Researcher: An isoleucine on a target loop sits at the heart of this site. The target is a bacterial EndoU nuclease domain-containing protein from Bacillota, and the binder is a nanobody, with each chain numbered sequentially.

Target: MLKILRIALKHILEGEINKRGKAVGFHYEGFPTTKGSVIEGTKSIPDDLGVYTGKVEVSGIPKISNGGQSTFFPGNWTSQDVVDAINEAYVNKTFVRGNTYIGTLSTGMKIEMFIDQCGNIISAYPKF

Starting nanobody: EVQLVESGGGLVQAGGSLRLSCAASGRTSSINATGWFRQAPGKERTFVARIRMSDGSTYYADSVKGRFTISRDNAKNTVYLQMNSLKPEDTAIYYCAAQRRRGPLLIDLYWGQGTQVTVSS

Modelled complex:
Amino acid sequence: MLKILRIALKHILEGEINKRGKAVGFHYEGFPTTKGSVIEGTKSIPDDLGVYTGKVEVSGIPKISNGGQSTFFPGNWTSQDVVDAINEAYVNKTFVRGNTYIGTLSTGMKIEMFIDQCGNIISAYPKF
Amino acid sequence: EVQLVESGGGLVQAGGSLRLSCAASGRTSSINATGWFRQAPGKERTFVARIRMSDGSTYYADSVKGRFTISRDNAKNTVYLQMNSLKPEDTAIYYCAAQRRRGPLLIDLYWGQGTQVTVSS
Repeated sequence: MLKILRIALKHILEGEINKRGKAVGFHYEGFPTTKGSVIEGTKSIPDDLGVYTGKVEVSGIPKISNGGQSTFFPGNWTSQDVVDAINEAYVNKTFVRGNTYIGTLSTGMKIEMFIDQCGNIISAYPKF
Repeated sequence: EVQLVESGGGLVQAGGSLRLSCAASGRTSSINATGWFRQAPGKERTFVARIRMSDGSTYYADSVKGRFTISRDNAKNTVYLQMNSLKPEDTAIYYCAAQRRRGPLLIDLYWGQGTQVTVSS
């Protein structure tokens, strides 16, 4: 059970610049330390669970992967809601391929996770 | 290829009501959701409400739940936003948006021109 967000996962959720200078991550707008921003006018209409997408910049650098887009946990969630959701998904996870797992919450939200060989969640985001 | 035209904005006193309309034309059959966003002066455009075109289900931002109602008239290709119990913080340009989903992450957004809503105290 993940009672706290690992620092590496928190950095991915709030956005980071990787070793090659590329913008990666950014899946939750509510961290006060977020490095990401959503480009105005690009937020999708939220789905039934409040999940949305948008084109993003991290530290002023546009994301290139995924058409420049990220998927986001609902805007009305607290950071504790995000932690609780990822913990629930981890408990309910099923293998997909490689290091990729998907957990389904009781609400029906699917969370895709990258999990390393030590069992650490290194990335997590909701499915849109 | 999808055109959206908003109407119904105006000046209203706090506690009052307005009804916004969004008339859609063009290739509307592929639109999966229609909704409303708003942008206050100096602020980012934020989500207000949406209706899913397949089944009519609705979703609202917390700040407007219980006060705003989104609805549709399929015969007129029009989506409505009934705004009740208006507050000065509801003052914004209201934009209609239509969404076409061509794939899991392939989202086309179409925007109207916006209609001003001003709520005076």

Modeller: That is the target's Ile45, surrounded by the binder's Ala33, Phe37, Arg50 and Gln99. All structures and outcomes here are computed, so experiments might disagree.

Researcher: With that nanobody as the template, what about phenylalanine in place of Tyr59 and glycine in place of Leu109?

Modeller: The pair is predicted to be strongly deleterious. Tyr59 in CDR2 rests on the target's Pro46 and Gly50, and Leu109 in CDR3 on its Thr42 and Ser44. With a hydroxyl and a whole side chain gone, no reliable pose emerges.

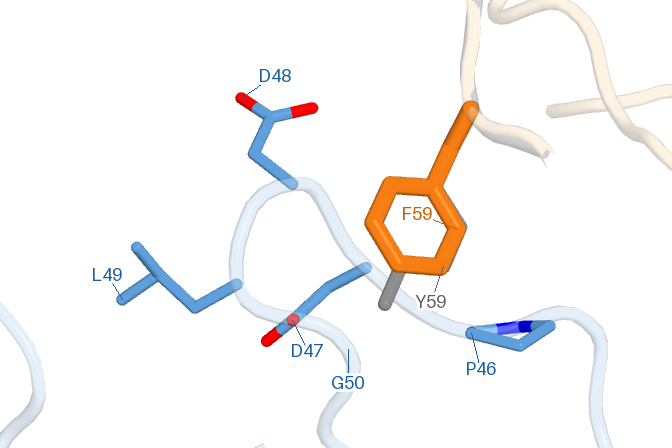
Phenylalanine (orange) in place of Tyr59 (gray), overlaid on the template's pose beside target residues Pro46 to Gly50 (blue). The close-ups each come from a single predicted structure, whose polar contacts are dashed; only those that persist from model to model count as bonds in the text.

Researcher: Arginine in place of Pro104 and serine in place of Leu109?

Modeller: This is also predicted to be strongly deleterious, leaving the placement uncertain. Pro104 in CDR3 only grazes the target's Phe128. Losing leucine's packing may matter more, though neither edit is isolated.

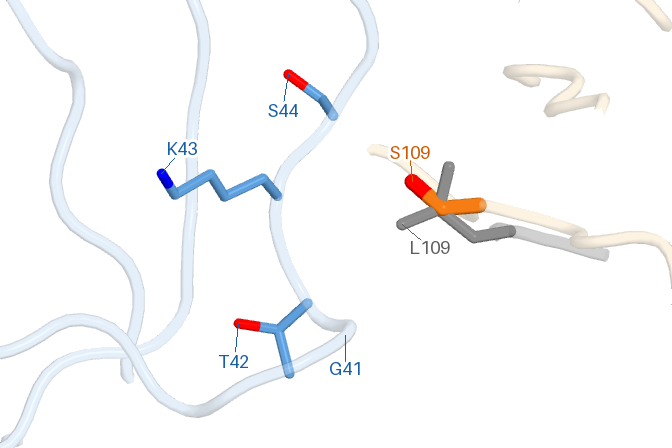
Serine in place of Leu109, beside target residues Gly41 to Ser44.

Researcher: Serine in place of Arg52?

Modeller: That is predicted to be beneficial, and the design becomes the template. Arg52 in CDR2 forms a salt bridge with the target's Asp48, whereas serine has no lasting partner. The binder's Asp55 now lies near Asp48, a like charge, and its Ile107 leaves the target's Phe128. These contacts don't explain the gain.

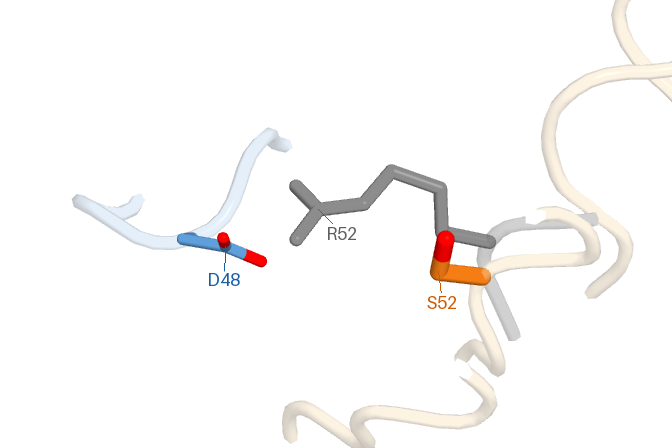
Serine in place of Arg52, beside the target's Asp48.

Researcher: Serine in place of Gly35 and methionine in place of Arg50?

Modeller: Together they are predicted to be severely deleterious, with no dependable pose. Gly35 in CDR1 brushes the target's Ile45. Arg50 in CDR2 lies against that isoleucine, hydrogen-bonds to the target backbone at Pro46 and Asp47, and pairs with its Asp48. Methionine cannot reproduce those polar contacts.

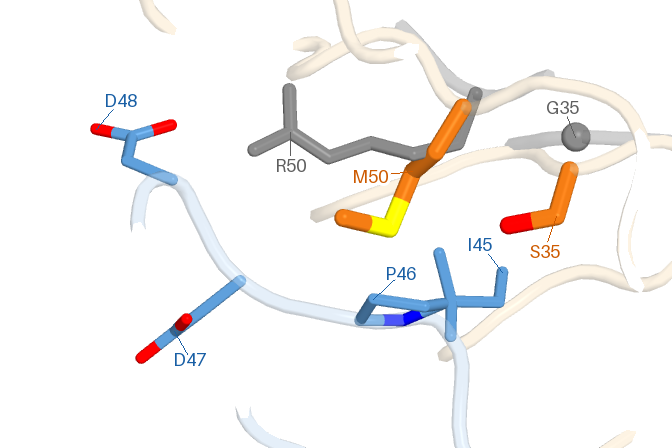
Methionine in place of Arg50 and serine in place of Gly35, overlaid beside target residues Ile45 to Asp48.

Researcher: Leucine in place of Ala33 and serine in place of Leu105?

Modeller: The combination is predicted to be strongly deleterious, and its pose is unresolved. Ala33 in CDR1 touches the target's Ile45, where leucine may be too bulky. Leu105 in CDR3 meets the target's Asn66 and makes a backbone hydrogen bond to its Gln69; serine offers less packing surface.

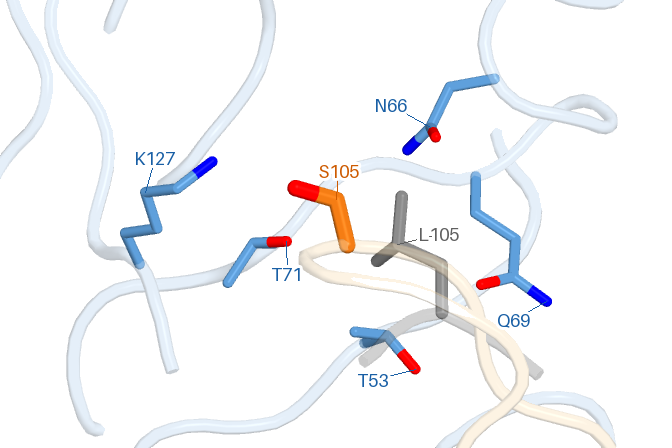
Serine in place of Leu105, near the target's Asn66 and Gln69.

Researcher: Alanine in place of Arg50 and lysine in place of Leu105?

Modeller: These are predicted to be highly deleterious, without a trustworthy pose. Alanine removes arginine's bonds to the loop, while lysine brings charge where leucine meets the target's Asn66. Either could be responsible.

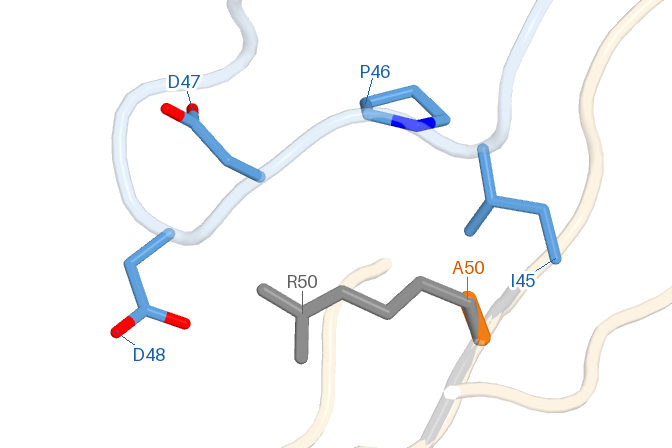
Alanine in place of Arg50, overlaid beside target residues Ile45 to Asp48.

Researcher: Histidine in place of Ser57 and tyrosine in place of Leu109?

Modeller: The effect is predicted to be strongly deleterious. Ser57 in CDR2 hydrogen-bonds to the target's Asp48, and Leu109 covers its Thr42 and Ser44. Rings may fit poorly, but the new contacts are uncertain.

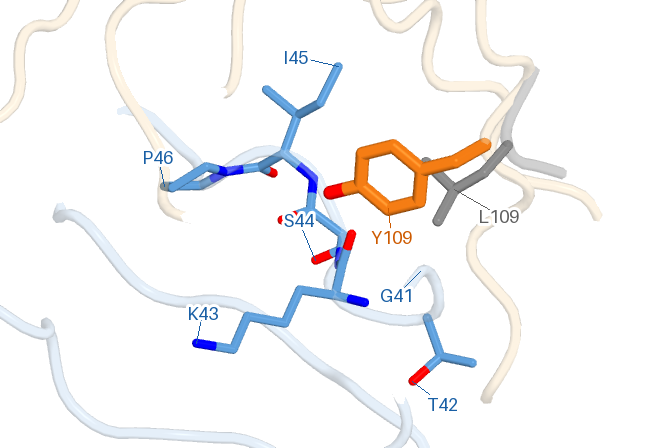
Tyrosine in place of Leu109, overlaid beside target residues Gly41 to Pro46.

Researcher: Serine in place of Ala33 and phenylalanine in place of Gly35?

Modeller: They are predicted to be severely deleterious, with no settled placement. Both positions adjoin the target's Ile45, so added polarity or bulk may spoil its hydrophobic surroundings.

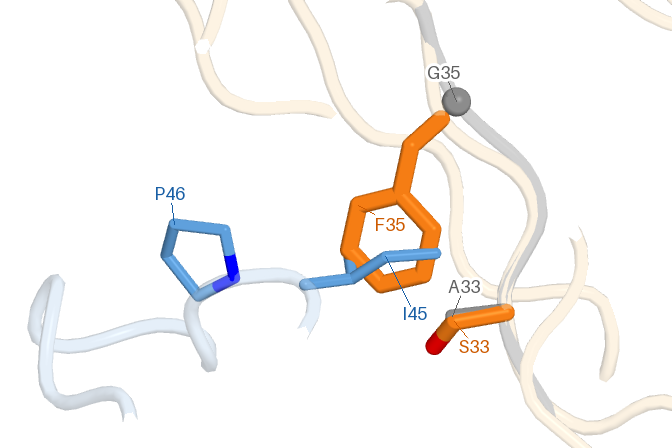
Phenylalanine in place of Gly35 and serine in place of Ala33, overlaid beside the target's Ile45 and Pro46.

Researcher: Phenylalanine in place of Tyr59 and lysine in place of Leu109?

Modeller: This pairing is predicted to be strongly deleterious, and yields no reliable pose. Phenylalanine keeps the ring that meets the target's Pro46, so charge beside its Thr42 and Ser44 is a plausible cause, though the missing hydroxyl could contribute.

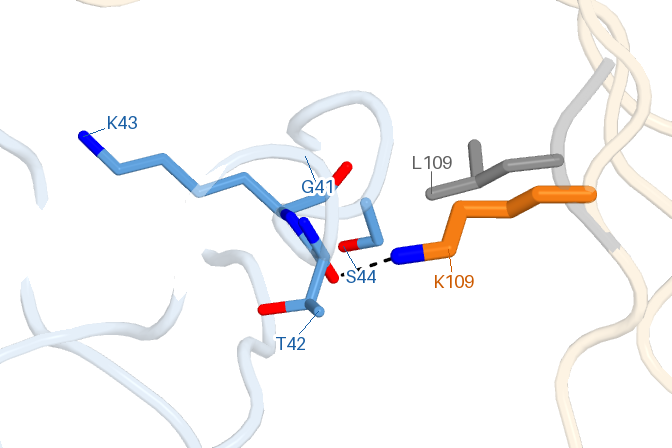
Lysine in place of Leu109, beside target residues Gly41 to Ser44.

Researcher: Glutamine in place of Arg50?

Modeller: Even alone, that edit is predicted to be strongly deleterious, leaving the pose in doubt. Like methionine and alanine, glutamine lacks arginine's reach and charge, which probably suit the target's backbone carbonyls and acidic Asp48.

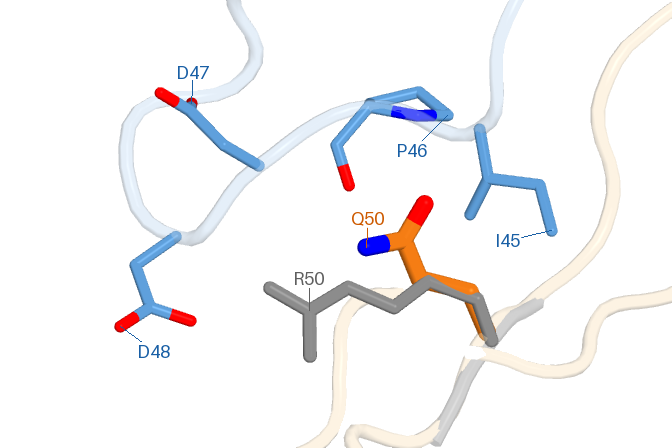
Glutamine in place of Arg50, overlaid beside target residues Ile45 to Asp48.

Researcher: Valine in place of Ile107 and tyrosine in place of Leu109?

Modeller: The two are predicted to be highly deleterious. Both original CDR3 residues lean on the target's Ser44. Shrinking one and enlarging the other may upset that fit, and no clear pose results.

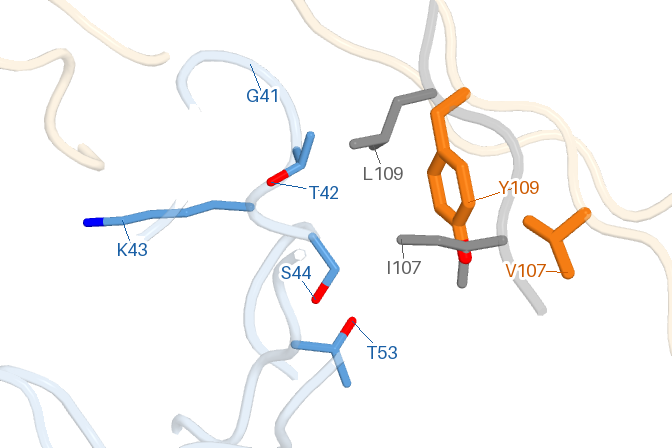
Tyrosine in place of Leu109 and valine in place of Ile107, overlaid near the target's Thr42 and Ser44.

Researcher: Valine in place of Ile107 and phenylalanine in place of Leu109?

Modeller: That too is predicted to be highly deleterious, with uncertain contacts around the target's Ser44. Tyrosine's hydroxyl is therefore unlikely to be the whole problem; the ring and the valine remain suspects.

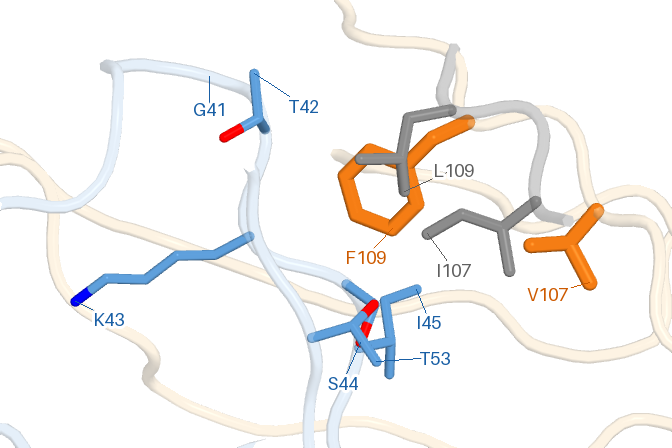
Phenylalanine in place of Leu109 and valine in place of Ile107, overlaid near the target's Thr42 and Ser44.

Researcher: Aspartate in place of Asn32 and phenylalanine in place of Leu105?

Modeller: The pair is predicted to be beneficial, and both edits enter the template. Position 32 in CDR1 has no steady target contact either way. Phe105 keeps leucine's contacts and adds packing against the target's Thr53 and Gln69, so its broader surface plausibly helps.

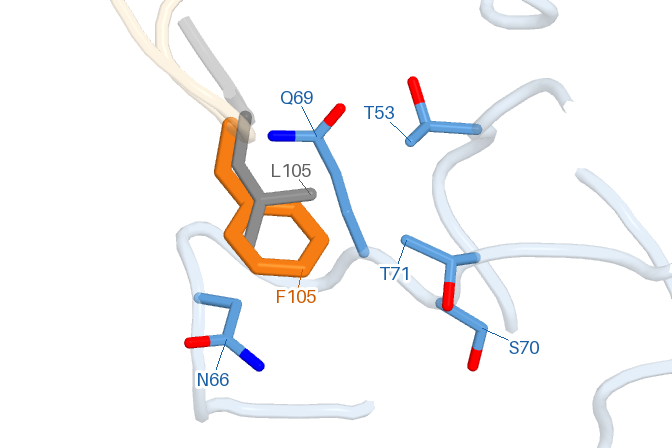
Phenylalanine in place of Leu105, near the target's Thr53, Asn66 and Gln69.

Researcher: Methionine in place of Thr34 and aspartate in place of Leu106?

Modeller: Together they are predicted to be beneficial, and both carry forward. Before and after, position 34 in CDR1 only skims the target's Ile45, and position 106 in CDR3 has no stable target partner. The binder's Tyr59 gains contact with the target's Leu49, but the edited residues' contacts offer no explanation.

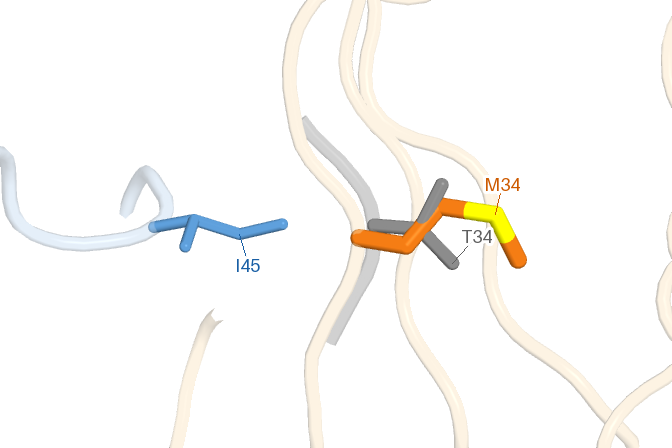
Methionine in place of Thr34, beside the target's Ile45.

Researcher: Glycine in place of Arg101 and tryptophan in place of Phe105?

Modeller: This is predicted to be strongly deleterious. Glycine gives up the CDR3 arginine's hydrogen bonds to the target's Ser44 and Thr53 and its packing against Phe128. Tryptophan, perhaps too large, hardly meets the target's Asn66 and Gln69. Despite new contacts from the binder's Pro104 and Ile107, its framework Arg45 and Trp111 lose the target's Glu40 and Gly41, respectively.

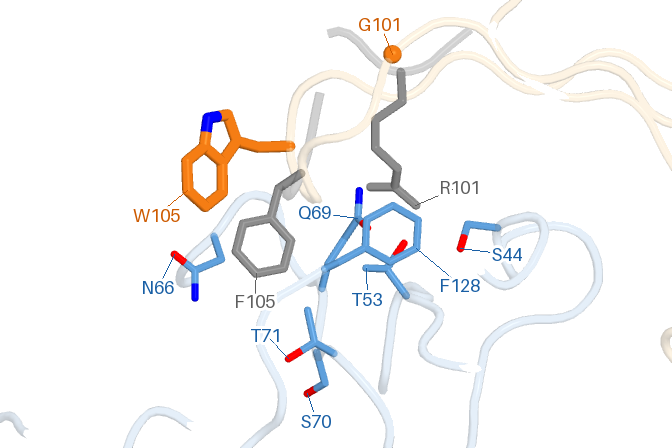
Tryptophan in place of Phe105 and glycine in place of Arg101, near the target's Ser44, Thr53, Gln69 and Phe128.

Researcher: Tyrosine in place of both Phe105 and Leu109?

Modeller: The result is predicted to be strongly deleterious. Tyr105 gains a hydrogen bond to the target's Thr71 but stops packing against its Thr53. Tyr109 bonds to the target's Gln69 but leaves its Thr42. The binder's Arg45 salt bridge and Arg101's bond to the target's Ser44 also vanish. The new bonds apparently cannot repay these losses.

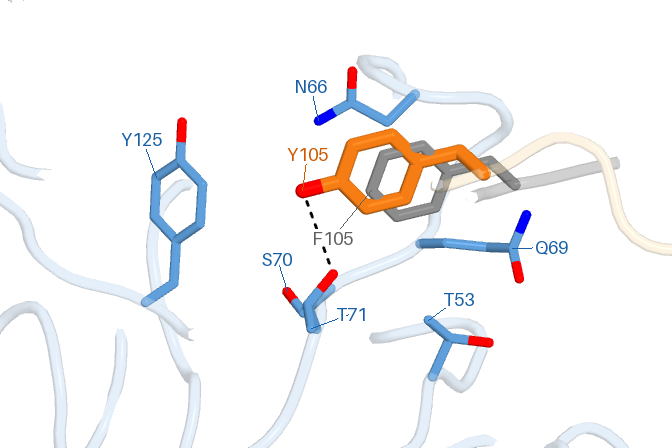
Tyrosine in place of Phe105, near the target's Thr53, Gln69 and Thr71.

Researcher: Which design is best overall?

Modeller: The one carrying Asp32, Met34, Ser52, Phe105 and Asp106, predicted to be far better than the start, with a confidently modelled interface: EVQLVESGGGLVQAGGSLRLSCAASGRTSSIDAMGWFRQAPGKERTFVARISMSDGSTYYADSVKGRFTISRDNAKNTVYLQMNSLKPEDTAIYYCAAQRRRGPFDIDLYWGQGTQVTVSS

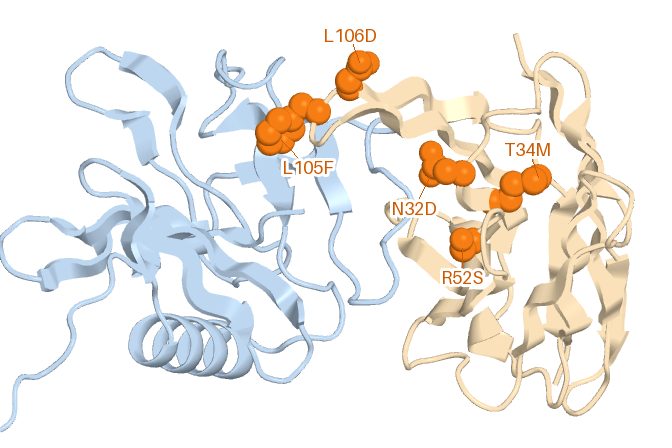
The final complex, with the target pale blue, the binder pale orange and side chains differing from the start as orange spheres.

Researcher: What does this target want from a binder?

Modeller: The predictions favor enclosing the target's Ile45 with small Ala33 and Ala97, aromatic Phe37, and Gln99, which also bonds to its backbone. The binder's Phe47 and Tyr59 supply rings against the target's Pro46. Alongside them, long, positive Arg50 has the clearest support as an anchor.

In CDR3, they favor hydrogen-bonding Arg101, phenylalanine at 105, and aliphatic Ile107 and Leu109, with framework Arg45 and Trp111 holding the target's Glu40 and Gly41. They disfavor neutral replacements for Arg50 and, on evidence from paired edits only, bulk at binder positions 33 or 35, replacing Leu109, or trading close packing for extra hydrogen bonds.